# Sequence changes in a minibinder against dTDP-4-dehydrorhamnose 3,5-epimerase

The target is dTDP-4-dehydrorhamnose 3,5-epimerase.

Target sequence: MIDGVKVKKLVKHCDDRGFFSELVRDDETHLLSRFGQASWSMSYPGVIKAFHYHEKQNDLWFFPSGNAQVVLHDLRQNSSSYRETDVYYMGEENPIMLLIPNRVAHGYRVLGEKPAVIIYFTTESYDKENPDEKRLAWDDENISFDWQTKFK

Starting binder sequence: QTLEEIAEEFKEYLEDRGIPKKDAEVAGEVLIELLSEGVSSKNPWLGKVARFKEEASKKAGFSPEELERYAILFATFIFNKFPYVDEGPV

Modelled complex:
């Protein structure tokens, strides 16, 4: 397990009108130590968006729609989990909040036949002129993750 | 693997999901056209999903719901067969 990664399992409070679920509260500083920005996007089934990491920014991820295979890889040389790769399956079928520390490489693949929507909260605002965004190839040889999903 | 072989796989994939054979044939023709153009930074896979709807509507009178469904199935088939990397922020 990669050090500093946190999982919050969400609870849906259901009734005859639908459901309510809190995502993150301001007193949950272990998930979101400060608010920088909230963003969202949609990706088609099978799309891979990987790998990214940040020097300062932490990410808190939530998939309100669709389902994703999320892959984390620890780039922190002084970490006890250095070079560990963890996989999370999250979205509608497993509603969680996932905290990704800075310098943990992250990416996801949209699973199934439904587009995935991600809402992510970051501890920094995006700086268009000097973005805190680093990249590794989706097929990076050091991470060596096999993204392939076969049809059944 | 040839483009024709890929198109046959796609048509079978669609028919397995209840798509009428006539519609699957049109979708297969569009797949061949789009794949024959190649893939590059100026002609990426994601752009081909939008083009799929446009090209399919030129070939047949699909409803908006049919076009959206078939485009999602096209994207699902393509992106699981060929890796795609979205270069935007995460």
């Amino acid at each position: 397990m990669i050090d500093g990664v946190k999982v919050k399992k969400l609870v849906k409070h259901c009734d005859d009108r639908g459901f309510f679920s809190e995502l993150v509260r301001d007193d949950e500083t272990h998930l979101l130590s400060r608010f920088g920005q909230a963003s969202w996007s949609m990706s088609y089934p099978g799309v891979i968006k990987a790998f990214h990491y940040h020097e300062k920014q932490n990410d808190l991820w939530f998939f309100p729609s669709g389902n994703a295979q999320v892959v984390l890889h620890d780039l922190r040389q002084n970490s006890s989990s250095y070079r560990e790769t963890d996989v999370y399956y999250m979205g509608e079928e497993n509603p969680i909040m996932l905290l990704i520390p800075n310098r943990v490489a992250h990416g996801y693949r949209v699973l199934g036949e439904k587009p995935a929507v991600i809402i992510y909260f970051t501890t920094e605002s995006y700086d268009k002129e000097n973005p805190d965004e680093k990249r590794l190839a989706w097929d990076d040889e050091n991470i060596s993750f096999d993204w392939q999903t076969k049809f059944k | 693997q040839t483009l024709e072989e890929i198109a046959e796989e796609f048509k079978e994939y669609l028919e397995d999901r209840g798509i009428p054979k006539k519609d699957a044939e049109v979708a297969g023709e569009v797949l061949i056209e789009l794949l024959s153009e190649g893939v590059s930074s100026k002609n990426p896979w994601l752009g081909k999903v939008a083009r799929f709807k446009e090209e399919a509507s030129k070939k047949a009178g699909f409803s908006p719901e049919e076009l959206e469904r078939y485009a999602i199935l096209f994207a699902t088939f393509i992106f699981n067969k060929f890796p795609y990397v979205d270069e935007g922020p995460v």

All structures and binding effects described here are computed, not measured.

## 1. Y13W/L73F

In the starting binder, Y13 on helix 1 hydrogen-bonds to target E113, which L73 on helix 4 only grazes. With Y13W/L73F, binding is expected to stay about level, so the starting design remains the current lead. Both new rings merely brush E113, suggesting that the hydrogen bond is dispensable.

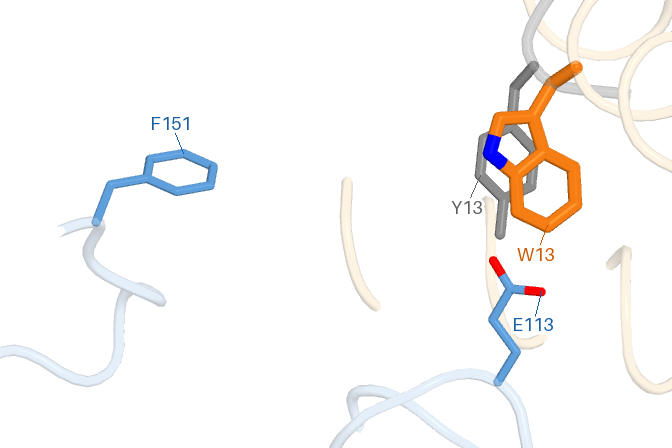
Y13W near target E113 and F151, with the old side chain gray, the new one orange and target residues blue. Throughout, dashed lines are the polar contacts of just the one model drawn; the text follows the consensus of the predictions, so the two can differ.

## 2. A75Y

Binder A75, on helix 4, rests against target Y44. Following A75Y, the binder is predicted to bind less tightly, and the change is dropped. No reliable bound structure emerges, but tyrosine plausibly overfills a space suited to a methyl group.

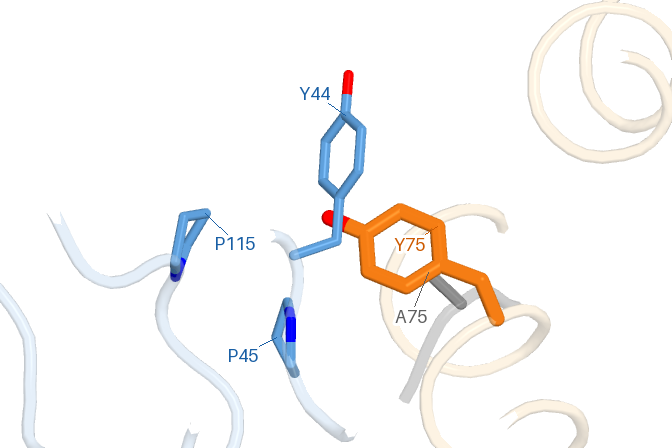
A75Y beside target Y44, P45 and P115.

## 3. F79D/G88W

Binder F79, on helix 4, covers target Y44, G46 and V47, while G88, in the C-terminal loop, hydrogen-bonds through its backbone to target H52. F79D/G88W seems to hurt predicted binding and is discarded. The variant cannot be placed with confidence. Either charge on a nonpolar patch or bulk in the loop could be responsible.

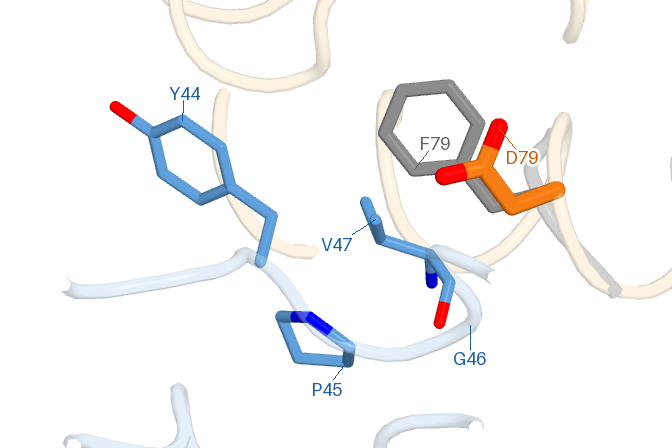
F79D laid onto the earlier design's pose, with target Y44, P45, G46 and V47.

## 4. R17Y/G88E

Binder R17, on helix 1, forms a salt bridge with target E113, and the G88 backbone bonds to target H52. With R17Y/G88E, binding is expected to decrease, and the current lead stands. The bound arrangement is uncertain. Tyrosine cannot supply the positive charge, and glutamate may restrict the loop, but these effects are not separated here.

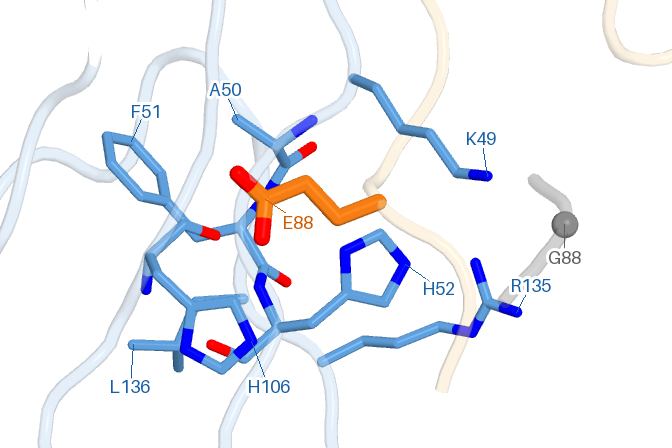
G88E laid onto the earlier design's pose, near target K49, H52 and R135.

## 5. N80Q

Binder N80, on helix 4, hydrogen-bonds to target R109 and lies against target F151. Following N80Q, modelled binding weakens, so the variant is set aside. No dependable pose is available to explain this, although the longer amide may fit poorly in this design.

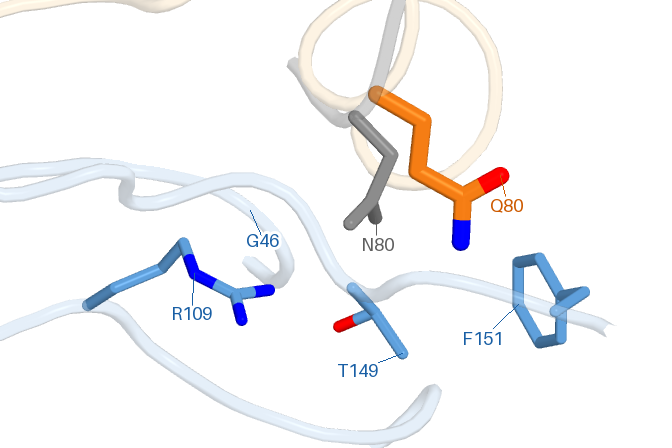
N80Q among target G46, R109, T149 and F151.

## 6. F77Y/F79L

Binder F77, on helix 4, has no consistent target contact, whereas F79 meets target Y44, G46 and V47. F77Y/F79L appears to impair computed binding and is not kept. Its placement is unresolved. Leucine may cover the patch less well than an aromatic ring, though F77Y could also contribute.

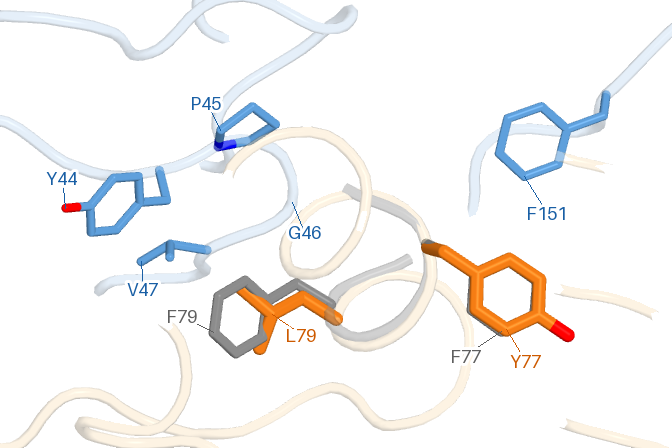
F77Y/F79L with target Y44, P45, G46, V47 and F151.

## 7. V49Y

Binder V49, on helix 3, sits against target Y44. Once V49Y is introduced, binding is expected to fall, leaving the starting design as the current lead. No trustworthy pose results. As at binder position 75, a large ring may crowd Y44.

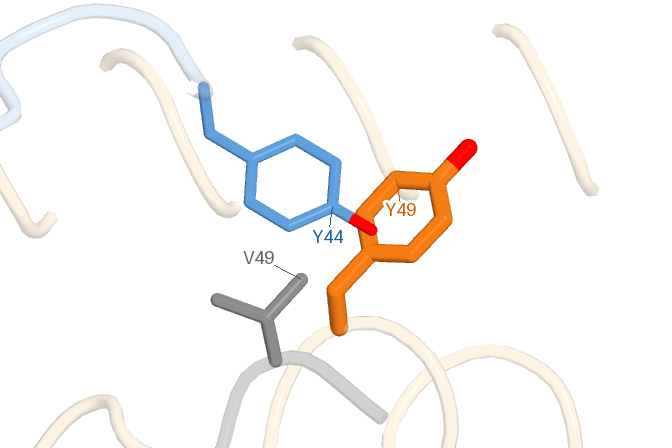
V49Y next to target Y44.

## 8. T76A

Binder T76, on helix 4, contacts target P45 and E113. Following T76A, the binder is predicted to bind more tightly, and this variant becomes the current lead. A76 retains both contacts, and binder I72 now also reaches target Y44. Removing the branched side chain may let the helix settle closer, and alanine generally favors helices.

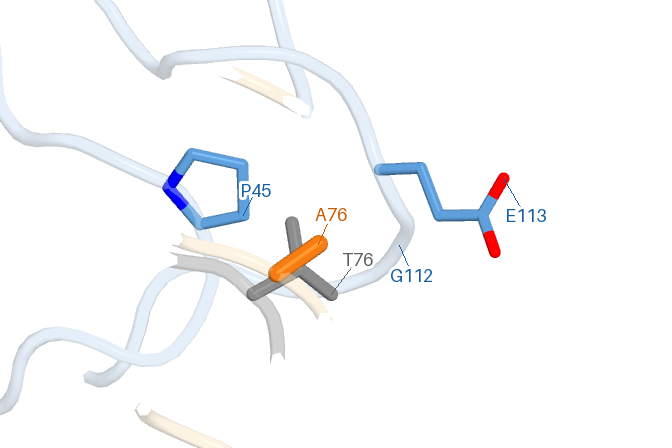
T76A facing target P45, G112 and E113.

## 9. L73R

In the current lead, binder L73 leans on target E113. L73R seems to matter little for predicted binding and is not adopted. R73 forms a salt bridge with E113, while at target Y44 binder E68 gains a hydrogen bond and binder L46 loses contact. The cost of desolvating the charges may cancel the benefit of pairing them.

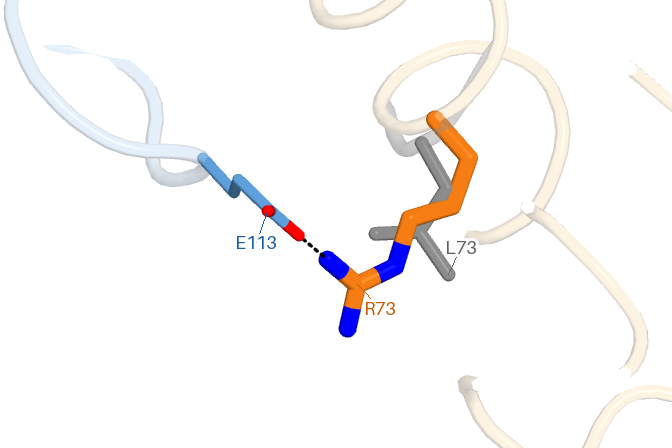
L73R beside target E113.

## 10. N80Q/V90I

Binder N80 hydrogen-bonds to target R109, and the terminal V90 nestles among target K49, H52, W61 and Y108. With N80Q/V90I, binding is expected to increase, and both changes join the current lead.

Q80 only skims target R109 and F151, and I90 keeps K49, H52 and W61 but not Y108. Binder E68 gains a hydrogen bond to target Y44, while binder L46 and F79 lose contact with target Y44 and P45, respectively. Isoleucine may fill the largely aromatic pocket better. However, V90I is not tested alone, and the earlier setback with N80Q precedes T76A, so the credit remains uncertain.

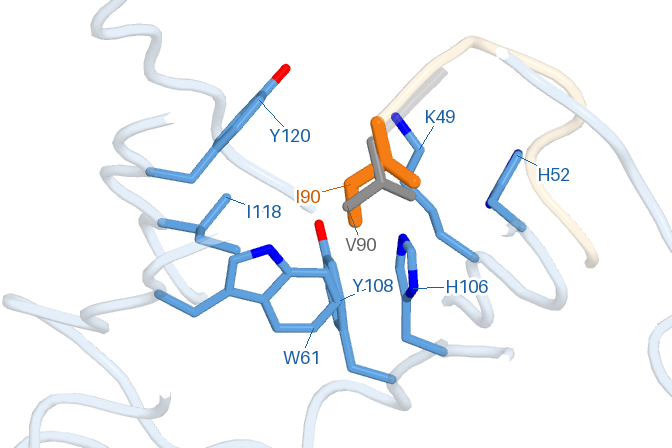
V90I surrounded by target residues including K49, H52, W61 and Y108.

## 11. P83G

Binder P83, in the C-terminal loop, lightly touches target W138. Following P83G, the binder is predicted to bind far less tightly, and the change is rejected. G83 makes no lasting contact, and the hydrogen bond from binder E68 to target Y44 disappears. These losses seem small for so large an effect, suggesting that proline holds the loop in shape.

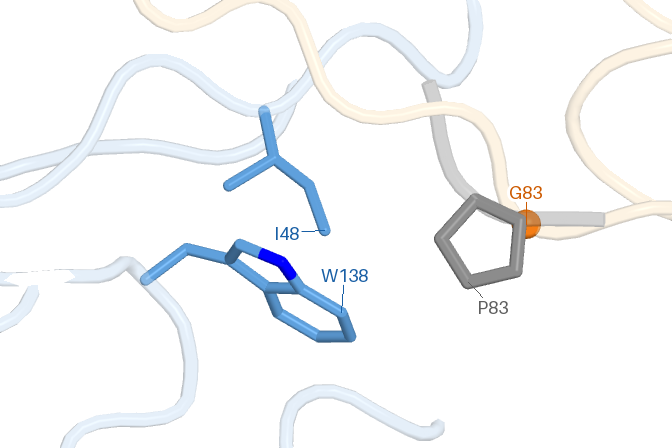
P83G near target I48 and W138.

## 12. G88E

Binder G88, whose backbone hydrogen-bonds to target H52, is now changed alone. G88E seems to hurt modelled binding and is not retained. E88 loses that bond and only grazes target K49, H52 and R135, although the binder I90 backbone gains a hydrogen bond to target Y120. The loop probably benefits more from glycine's small size and backbone freedom than from an acid near these basic residues.

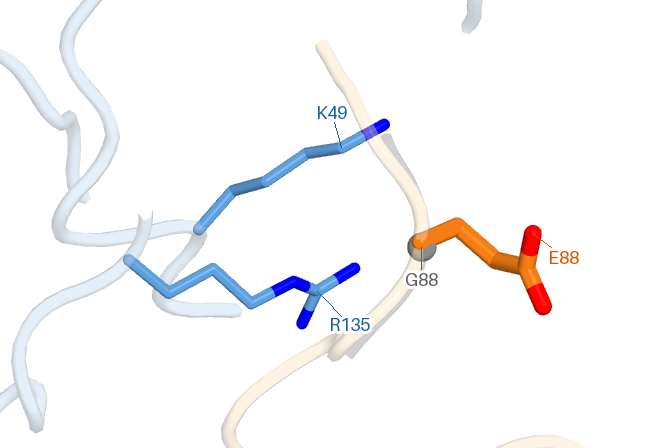
G88E with target K49 and R135.

## 13. L3P/Y13F

Binder L3, at the start of helix 1, has no persistent target contact, and Y13 hydrogen-bonds to target E113. Once L3P/Y13F is introduced, binding is expected to rise, making this variant the current lead. P3 also lacks a stable contact, while F13 packs against E113 without the hydrogen bond. Phenylalanine may suit the aliphatic part of that glutamate, or proline may favor the helix's first turn, but neither change is isolated.

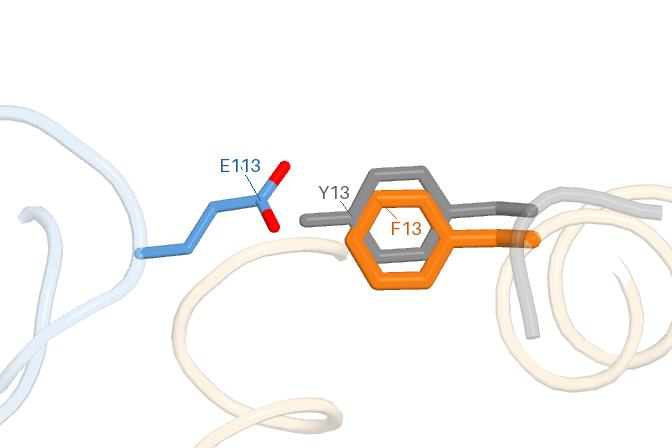
Y13F alongside target E113.

## 14. T2S

Binder T2, in the N-terminal loop, does not steadily engage the target. Following T2S, the binder is predicted to bind about as tightly as the current lead, which is retained. S2 is similarly uninvolved, consistent with a conservative change outside the interface. Elsewhere, binder E68 gains packing with target Y44, and binder R17 loses packing with target E113.

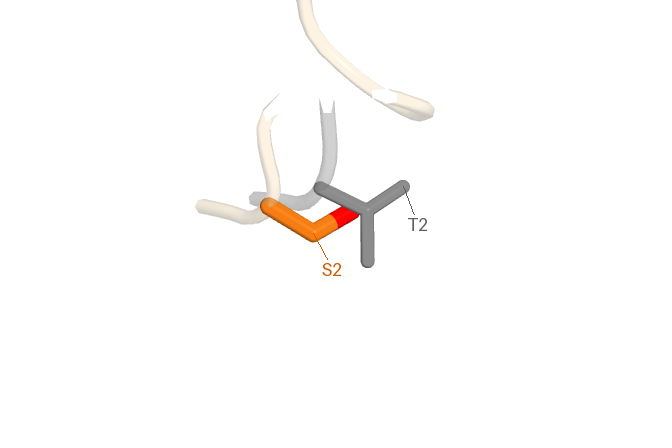
T2S, with no target residue close enough to draw.

## 15. K48P

Binder K48, on helix 3, makes no regular contact with the target. K48P seems to help predicted binding and is carried forward. P48 makes none either, but binder E68 and V85 gain packing against target Y44 and I48, respectively. The effect is presumably indirect, perhaps through a stiffer backbone beside binder V49.

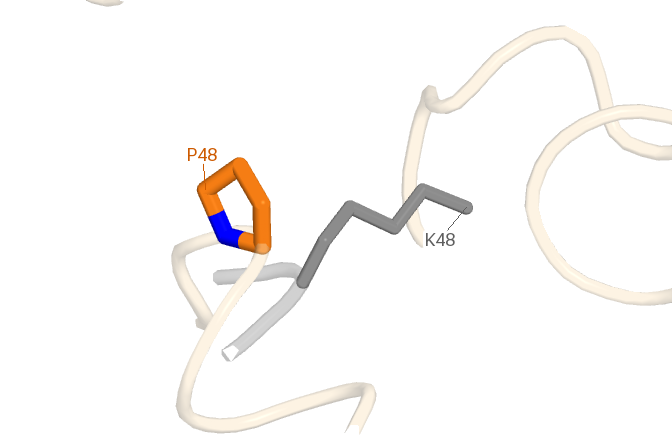
K48P, with no target residue near enough to be shown.

## Final design and target preferences

The best design carries L3P/Y13F/K48P/T76A/N80Q/V90I. Its interface is modelled confidently, and it is predicted to bind far better than the starting design.

Final binder sequence: QTPEEIAEEFKEFLEDRGIPKKDAEVAGEVLIELLSEGVSSKNPWLGPVARFKEEASKKAGFSPEELERYAILFAAFIFQKFPYVDEGPI

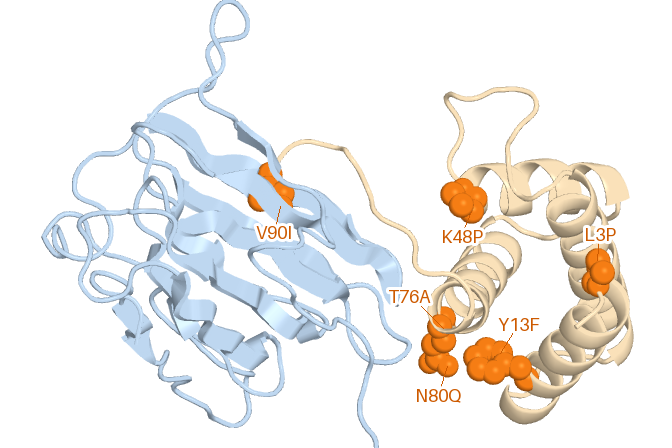
The final complex, with the target pale blue, the binder pale orange and side chains that differ from the start as orange spheres.

The predictions favor a close, mostly nonpolar fit over target Y44 to V47. On the binder, this means compact V49, A75 and A76, aliphatic I72 and aromatic F79, with K53 and E68 hydrogen-bonding to target Y44. Binder R17 pairs with target E113, while another arginine at position 73 brings no evident gain.

They also favor a C-terminal loop that retains P83 and G88. Much of its contact is through the backbone, with binder Y84 and D86 bonding to target I48, binder P89 to target K49, and binder E87 to target R135, where the acidic side chain adds a salt bridge. Aliphatic side chains complete the interface, with binder V85 against target I48 and W138, and binder I90 against target K49, H52 and W61.

The predictions argue against tyrosine at binder positions 49 and 75, glutamate at 88 and especially glycine at 83. Replacing binder R17 or F79 also looks unfavorable, although that evidence comes only from paired changes.